The target is a putative transposase from Archaea.

Target sequence: MEYKSTRHAKYLCNYHFVWIPKYHRDVLIGDVAEYTKEVLKSIAEELGCEIIALEVMPDHIHLFVNCPPRYSPSYLANYFKGKSARLVLKKFPELRKHTEGKTLYQKLPCINSW

Starting design, a 74-residue minibinder: MRAEVIEIEDDDGELLVIIRVRNLPGGLRDRLRRELREMLERQLRRHYRSKRELARRIVEDFREIVREIDRAAR

The two are predicted to dock like this:
């Protein structure tokens, strides 16, 4: 403890994020899917979040996480999506042909202003 | 237990669905995890006309899961 006493239910938030890659049905398969899972788990650890459920489907991602209440939902969504996209494209540069540019997922301009 | 839907639709056709669950009783965490996993398996088996329809279905299924869990907790 009692380093964990501060994680009472009212201090932790559960989020279910679902996002759909703009350009790539079925791009999240094989090694790409496995690396995406690995990256998302690493990001959750970095933020102090606990992954309750994570599924990387060929055409979308489901992430259910328990997070500290200090993070807004838009901050979390942008951080998970943005960082995972950068790392996945770094590891699999061939995917850039399918993004018409710079990111695996579409940017979230409507969320970034949160 | 309360579930709030935060749905954000991108004009370029990317969809982000965010659902926040507050006051989740500790004893119901494993049930919620199981119900979510079952919902995801159903979504894998379905064909949708658009990303918006998929998002709407996910929200509806999640709301049903929350209602069932709430009812069972009474």

Every structure here, and every effect on binding, is a computational prediction rather than a measurement.

We begin with two substitutions, I8→W and R20→F. The binder's I8, in its first strand, packs on the target's I111, and its R20, in the second strand, lies against the target's Y15. Predicted affinity decreases, so the starting sequence remains our working design. The variant has no reliable pose. The aromatic rings may be hard to accommodate, but we cannot blame either one alone.

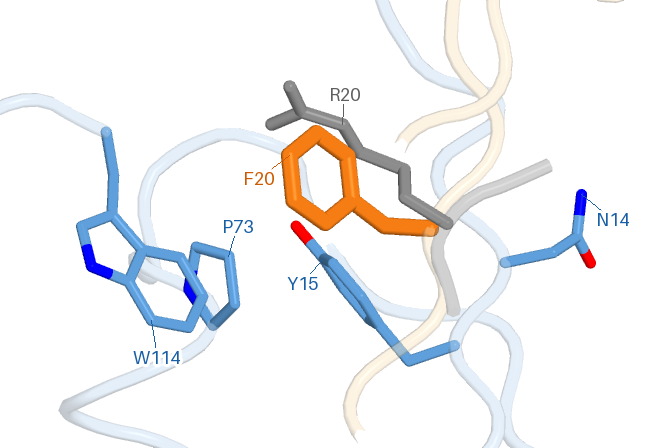
R20→F near the target's Y15 and P73, with the old side chain gray, the new one orange and target residues blue. These views use one predicted model apiece and draw its polar contacts as dashes; the text goes by what most predictions agree on, which may be fewer bonds.

Next is I18→L, in the second strand, where isoleucine rests on the target's F17. This binder is predicted to grip the target worse, and we set it aside. Again no trustworthy pose emerges. Leucine is just as hydrophobic, but it lacks the branch at the beta carbon that suits a strand, which may be what matters.

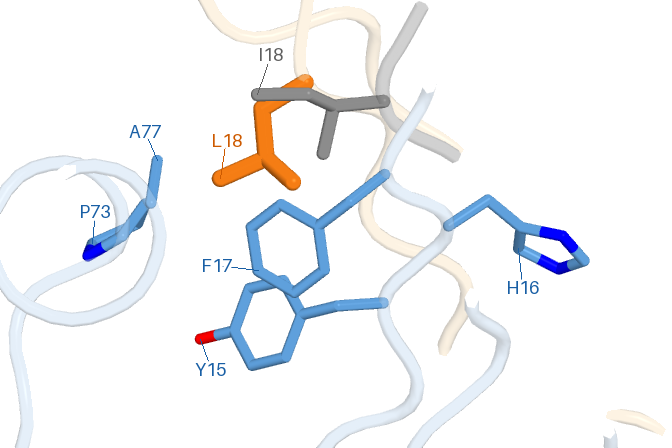
I18→L beside the target's F17, P73 and A77.

Now R33→A, in the binder's first helix. The arginine packs on the target's I52 and hydrogen bonds to its backbone. The substitution boosts predicted affinity and enters the working design. The pose shifts, and A33 settles against the target's F64. The binder's R37 gains packing on the target's E55, and its L40 on V18, while its L44 leaves M57. A small side chain probably lets the helix seat more snugly.

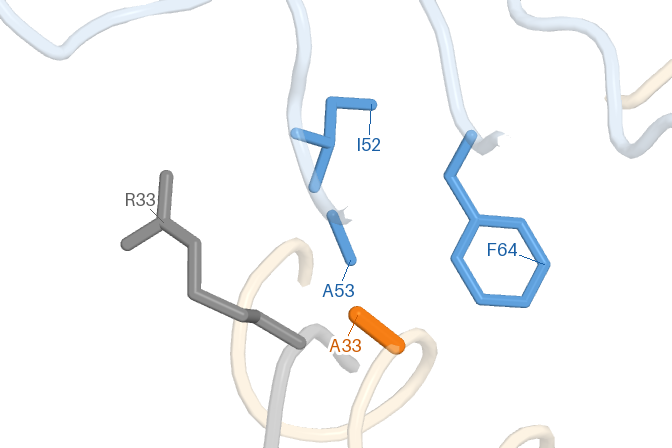
R33→A with the target's I52, A53 and F64.

The next step pairs I6→K with L15→K. I6, in the first strand, touches the target's P73; L15, in the second, packs on the target's I20 and pairs with its backbone. Relative to the working design, computed affinity falls sharply, and we keep neither. No dependable pose is found. Putting charges at two hydrophobic contacts is a plausible cause, though their shares are unknown.

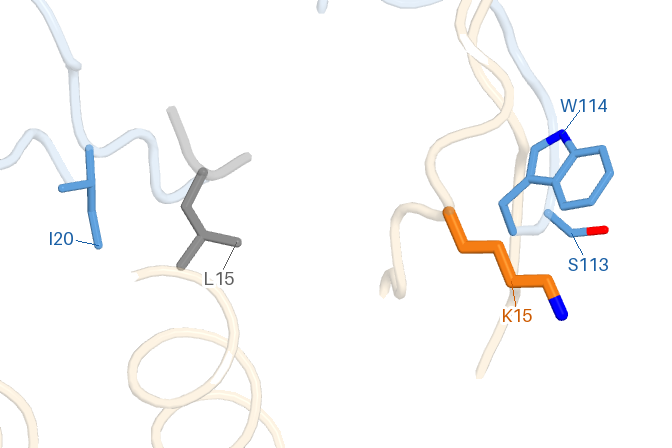
L15→K near the target's I20, with the variant laid onto the earlier design's pose.

Back in the first helix, we try R29→Y. The arginine forms a salt bridge with the target's E50 and packs on A9 and I52. The modelled grip is weaker, so arginine stays. Tyrosine retains that packing, adds the target's F64 and N14, and hydrogen bonds to N14; elsewhere, the binder's E14 reaches the target's Y105. These gains apparently cannot repay the lost salt bridge.

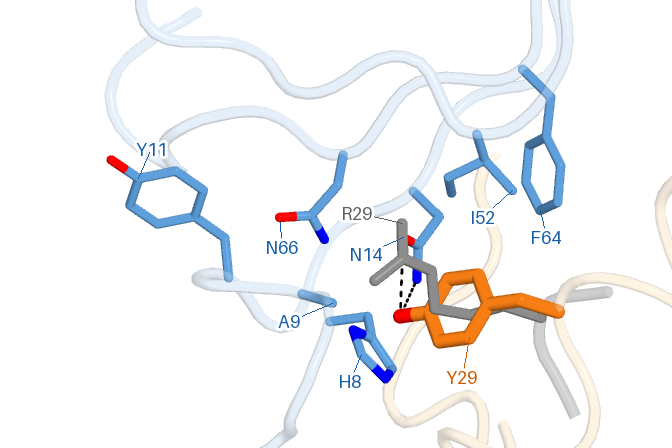
R29→Y among the target's A9, N14, I52 and F64.

F62→Y takes us to the second helix, where the phenylalanine has no steady contact with the target. This substitution raises predicted affinity, and we carry it forward. Y62 packs on the target's H16. The added hydroxyl likely gives the ring extra reach and a polar tip suited to histidine.

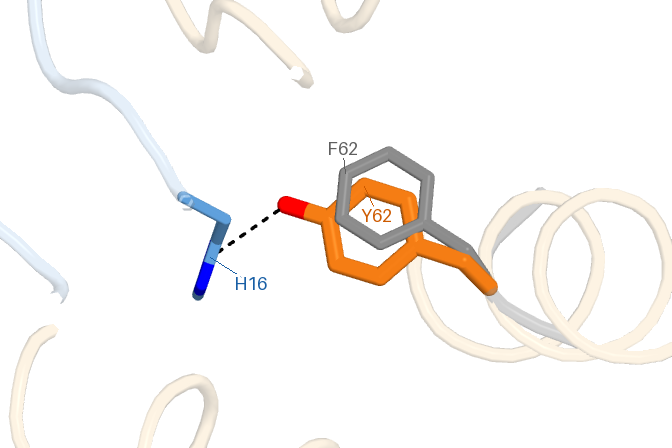
F62→Y beside the target's H16.

Now V17→I comes together with D30→E. V17, in the second strand, pairs backbone to backbone with the target's V18, and D30, in the first helix, forms a salt bridge with the target's R7. Predicted affinity increases greatly, and both join the working design. I17 keeps the backbone pairing, E30 has no lasting partner, and the binder's E9 leaves the target's P109. The contacts do not explain the gain. Isoleucine may fill space better, or glutamate may stabilize the helix, but this step cannot separate them.

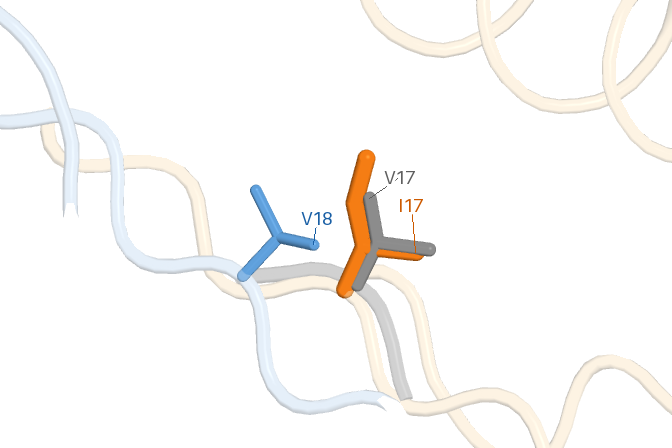
V17→I next to the target's V18.

We return to the neighboring position with I18→V. The isoleucine currently touches the target's F17 and P73. This binder is expected to grip about as well, and the working design is unchanged. Valine holds on to F17 but loses P73. Set beside the leucine result, this suggests that beta branching matters more here than size.

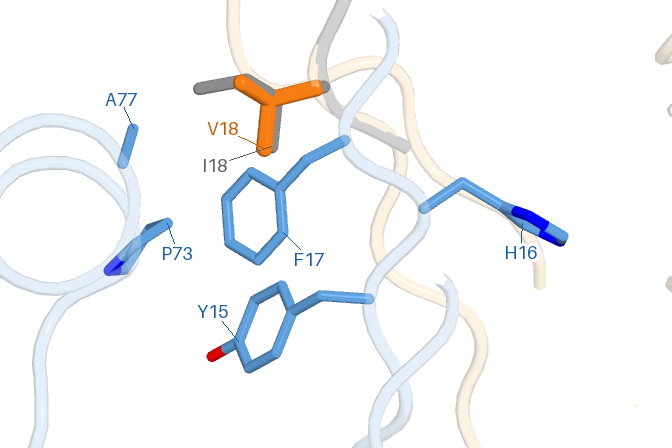
I18→V with the target's F17 and P73.

L54→Q changes a leucine in the second helix that packs on the target's I20. It compromises predicted affinity and is not kept. Glutamine only grazes I20, and the binder's K51 loses its hydrogen bond to the backbone of the target's P21. A polar amide is probably a poor cover for this hydrophobic spot.

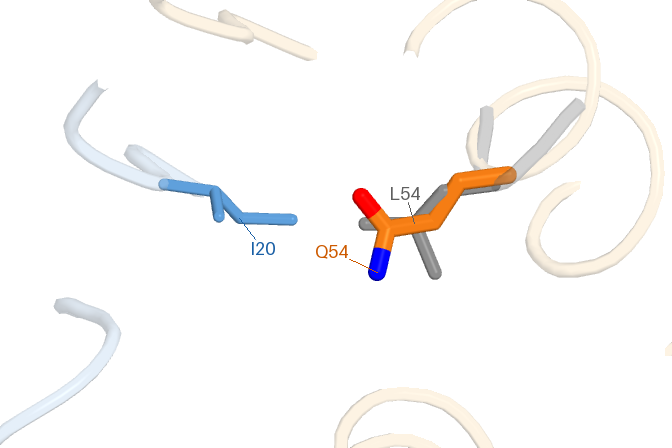
L54→Q beside the target's I20.

Next comes I17→A, at the strand position paired with the target's V18. Computed affinity drops steeply, and isoleucine stays. The backbone pairing survives, but the pose moves. The binder's L36 loses the target's H62, and its L44 loses I20 and D59, although its R29 gains A9. Isoleucine's bulk and strand preference seem to hold the surrounding interface in place.

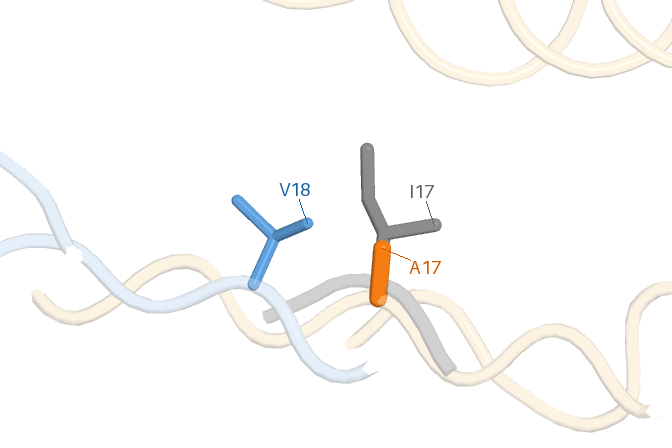
I17→A next to the target's V18.

We now combine E14→D and E30→S. The binder's E14, in the second strand, forms a salt bridge with the target's K81 and packs on Y105 and Q106, whereas E30 has no regular contact. The predicted grip is worse, and we discard the pair. D14 trades those contacts for a hydrogen bond to the backbone of the target's K22, S30 remains unengaged, and the binder's L44 leaves D59. Aspartate may be too short to reach K81, though serine could also weaken the helix.

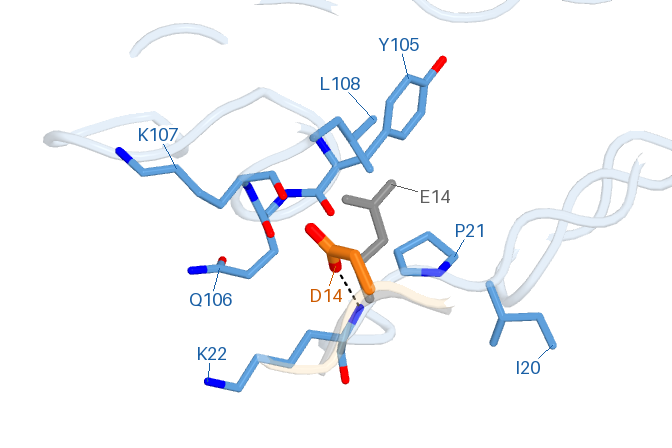
E14→D near the target's K22, Y105 and Q106.

I17→M again replaces the isoleucine opposite the target's V18. It lowers predicted affinity, so we leave it behind. The backbone pairing persists, and the contacts offer no explanation. Methionine, like alanine, is unbranched, so the position may need a branched shape as well as bulk.

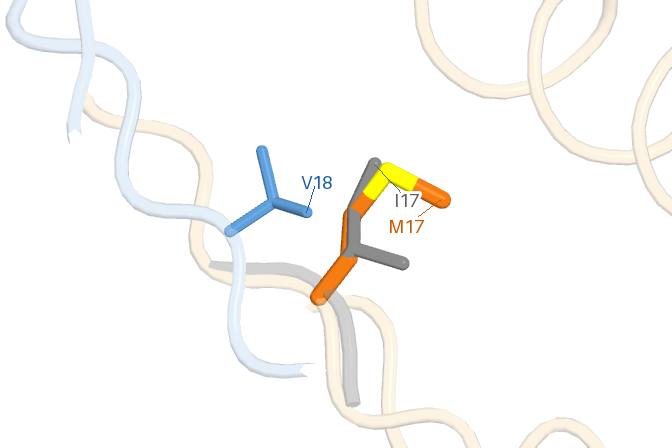
I17→M next to the target's V18.

The next step joins N23→G and R29→L. N23, in the loop after the second strand, pairs with the backbone of the target's L12, while R29 bridges to E50 and packs on I52. Modelled affinity decreases greatly, and neither is carried forward. G23 scarcely meets L12, and the binder's L24 loses the target's F64. L29 packs on N14, I52 and F64 but cannot form a salt bridge. A looser loop and the missing charge could both contribute.

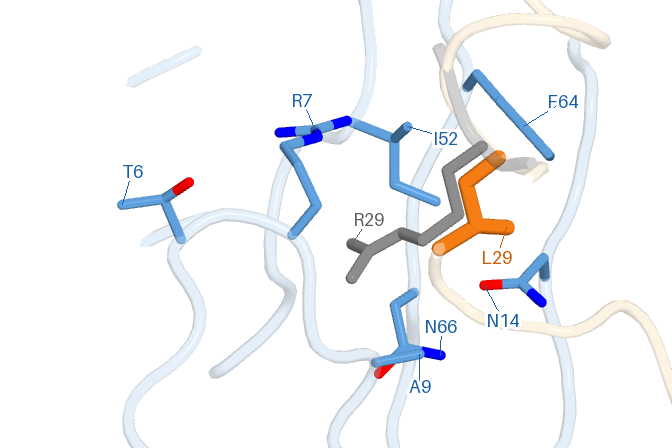
R29→L among the target's N14, I52 and F64.

With K51→L, we replace a lysine in the second helix that hydrogen bonds to the backbone of the target's P21. This binder is predicted to hold the target less well, so lysine remains. Leucine finds no stable contact, and the binder's L44 loses the target's D59. The likely cost is the hydrogen bond, which leucine's side chain cannot donate.

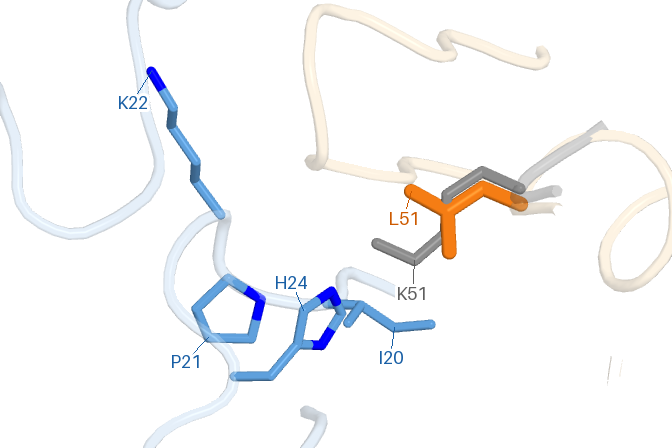
K51→L near the target's I20, P21 and K22.

Now consider G13→S with I58→V. G13, in the loop between the first two strands, brushes the target's I20, P21 and K22; I58, in the second helix, lightly touches I20. The pair severely compromises predicted affinity and is dropped. S13 pairs with the backbone of K22 and packs on the target's Q106, while V58 has no steady contact. The binder's D10, D11 and K51 gain contacts with K22, but its D12 loses a salt bridge there, and K51 loses its bond to P21. The turn may need glycine's flexibility, or valine may weaken the helix.

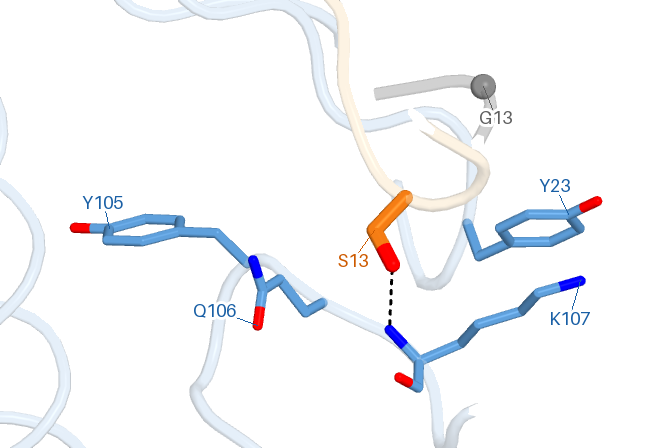
G13→S near the target's Y105 and Q106, with the old binder laid onto the new pose.

R29→T revisits the arginine that meets the target's E50 and I52. Predicted affinity falls a long way, and we keep arginine. Threonine hardly reaches I52, the salt bridge disappears, and the binder's K51 again loses P21. All three replacements here give up the bridge, and threonine probably suffers further from its short reach and poor fit to a helix.

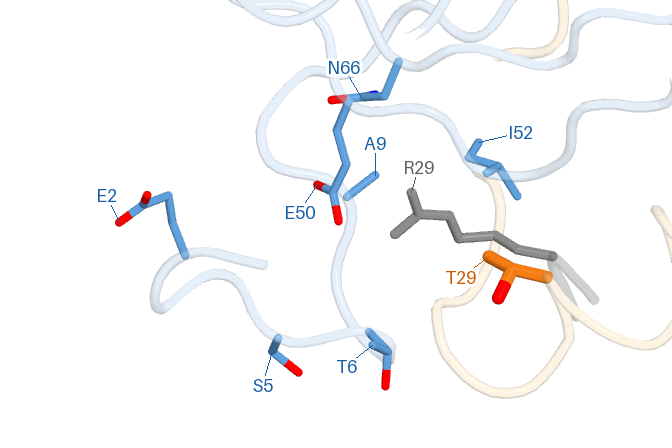
R29→T with the target's E50 and I52.

The best design overall therefore carries V17→I, D30→E, R33→A and F62→Y. It is predicted to bind far better than the start, with a confidently modelled interface.

Final sequence: MRAEVIEIEDDDGELLIIIRVRNLPGGLRERLARELREMLERQLRRHYRSKRELARRIVEDYREIVREIDRAAR

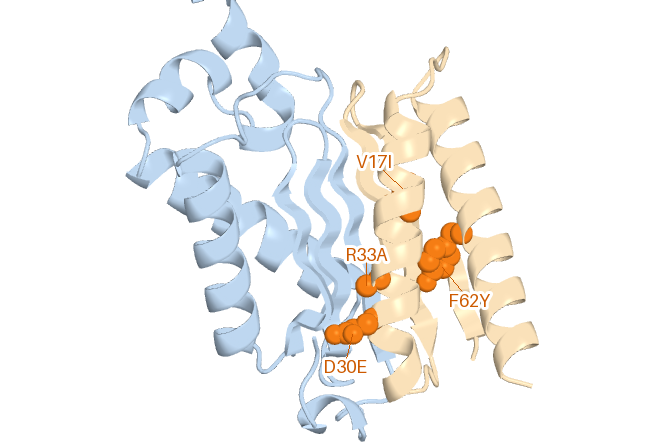
The final complex, with the target pale blue, the binder pale orange and side chains that differ from the start as orange spheres.

So what does this target want? The predictions favor a binder strand, positions 15 to 21, that pairs with the target's backbone from N14 to I20. Along it, they favor beta-branched side chains: isoleucine at 17, and isoleucine or valine at 18. The binder's helices cover the adjoining surface, with a small alanine at 33 against the target's F64, leucines at 36, 40 and 44, a hydrophobic leucine at 54 on I20, and tyrosine at 62, which hydrogen bonds to H16 in the final model.

Around that core, they favor long charged side chains: arginine at 29 for the target's E50, lysine at 51 for the backbone of P21 and, less certainly, glutamate at 14 for K81. They argue against side chains without beta branching at 17 and 18, a polar residue at 54, and trading the salt bridge at 29 for extra packing. On the weaker evidence of paired substitutions, they also discourage lysines at 6 and 15, aromatics at 8 and 20, and changes to the loop residues G13 and N23.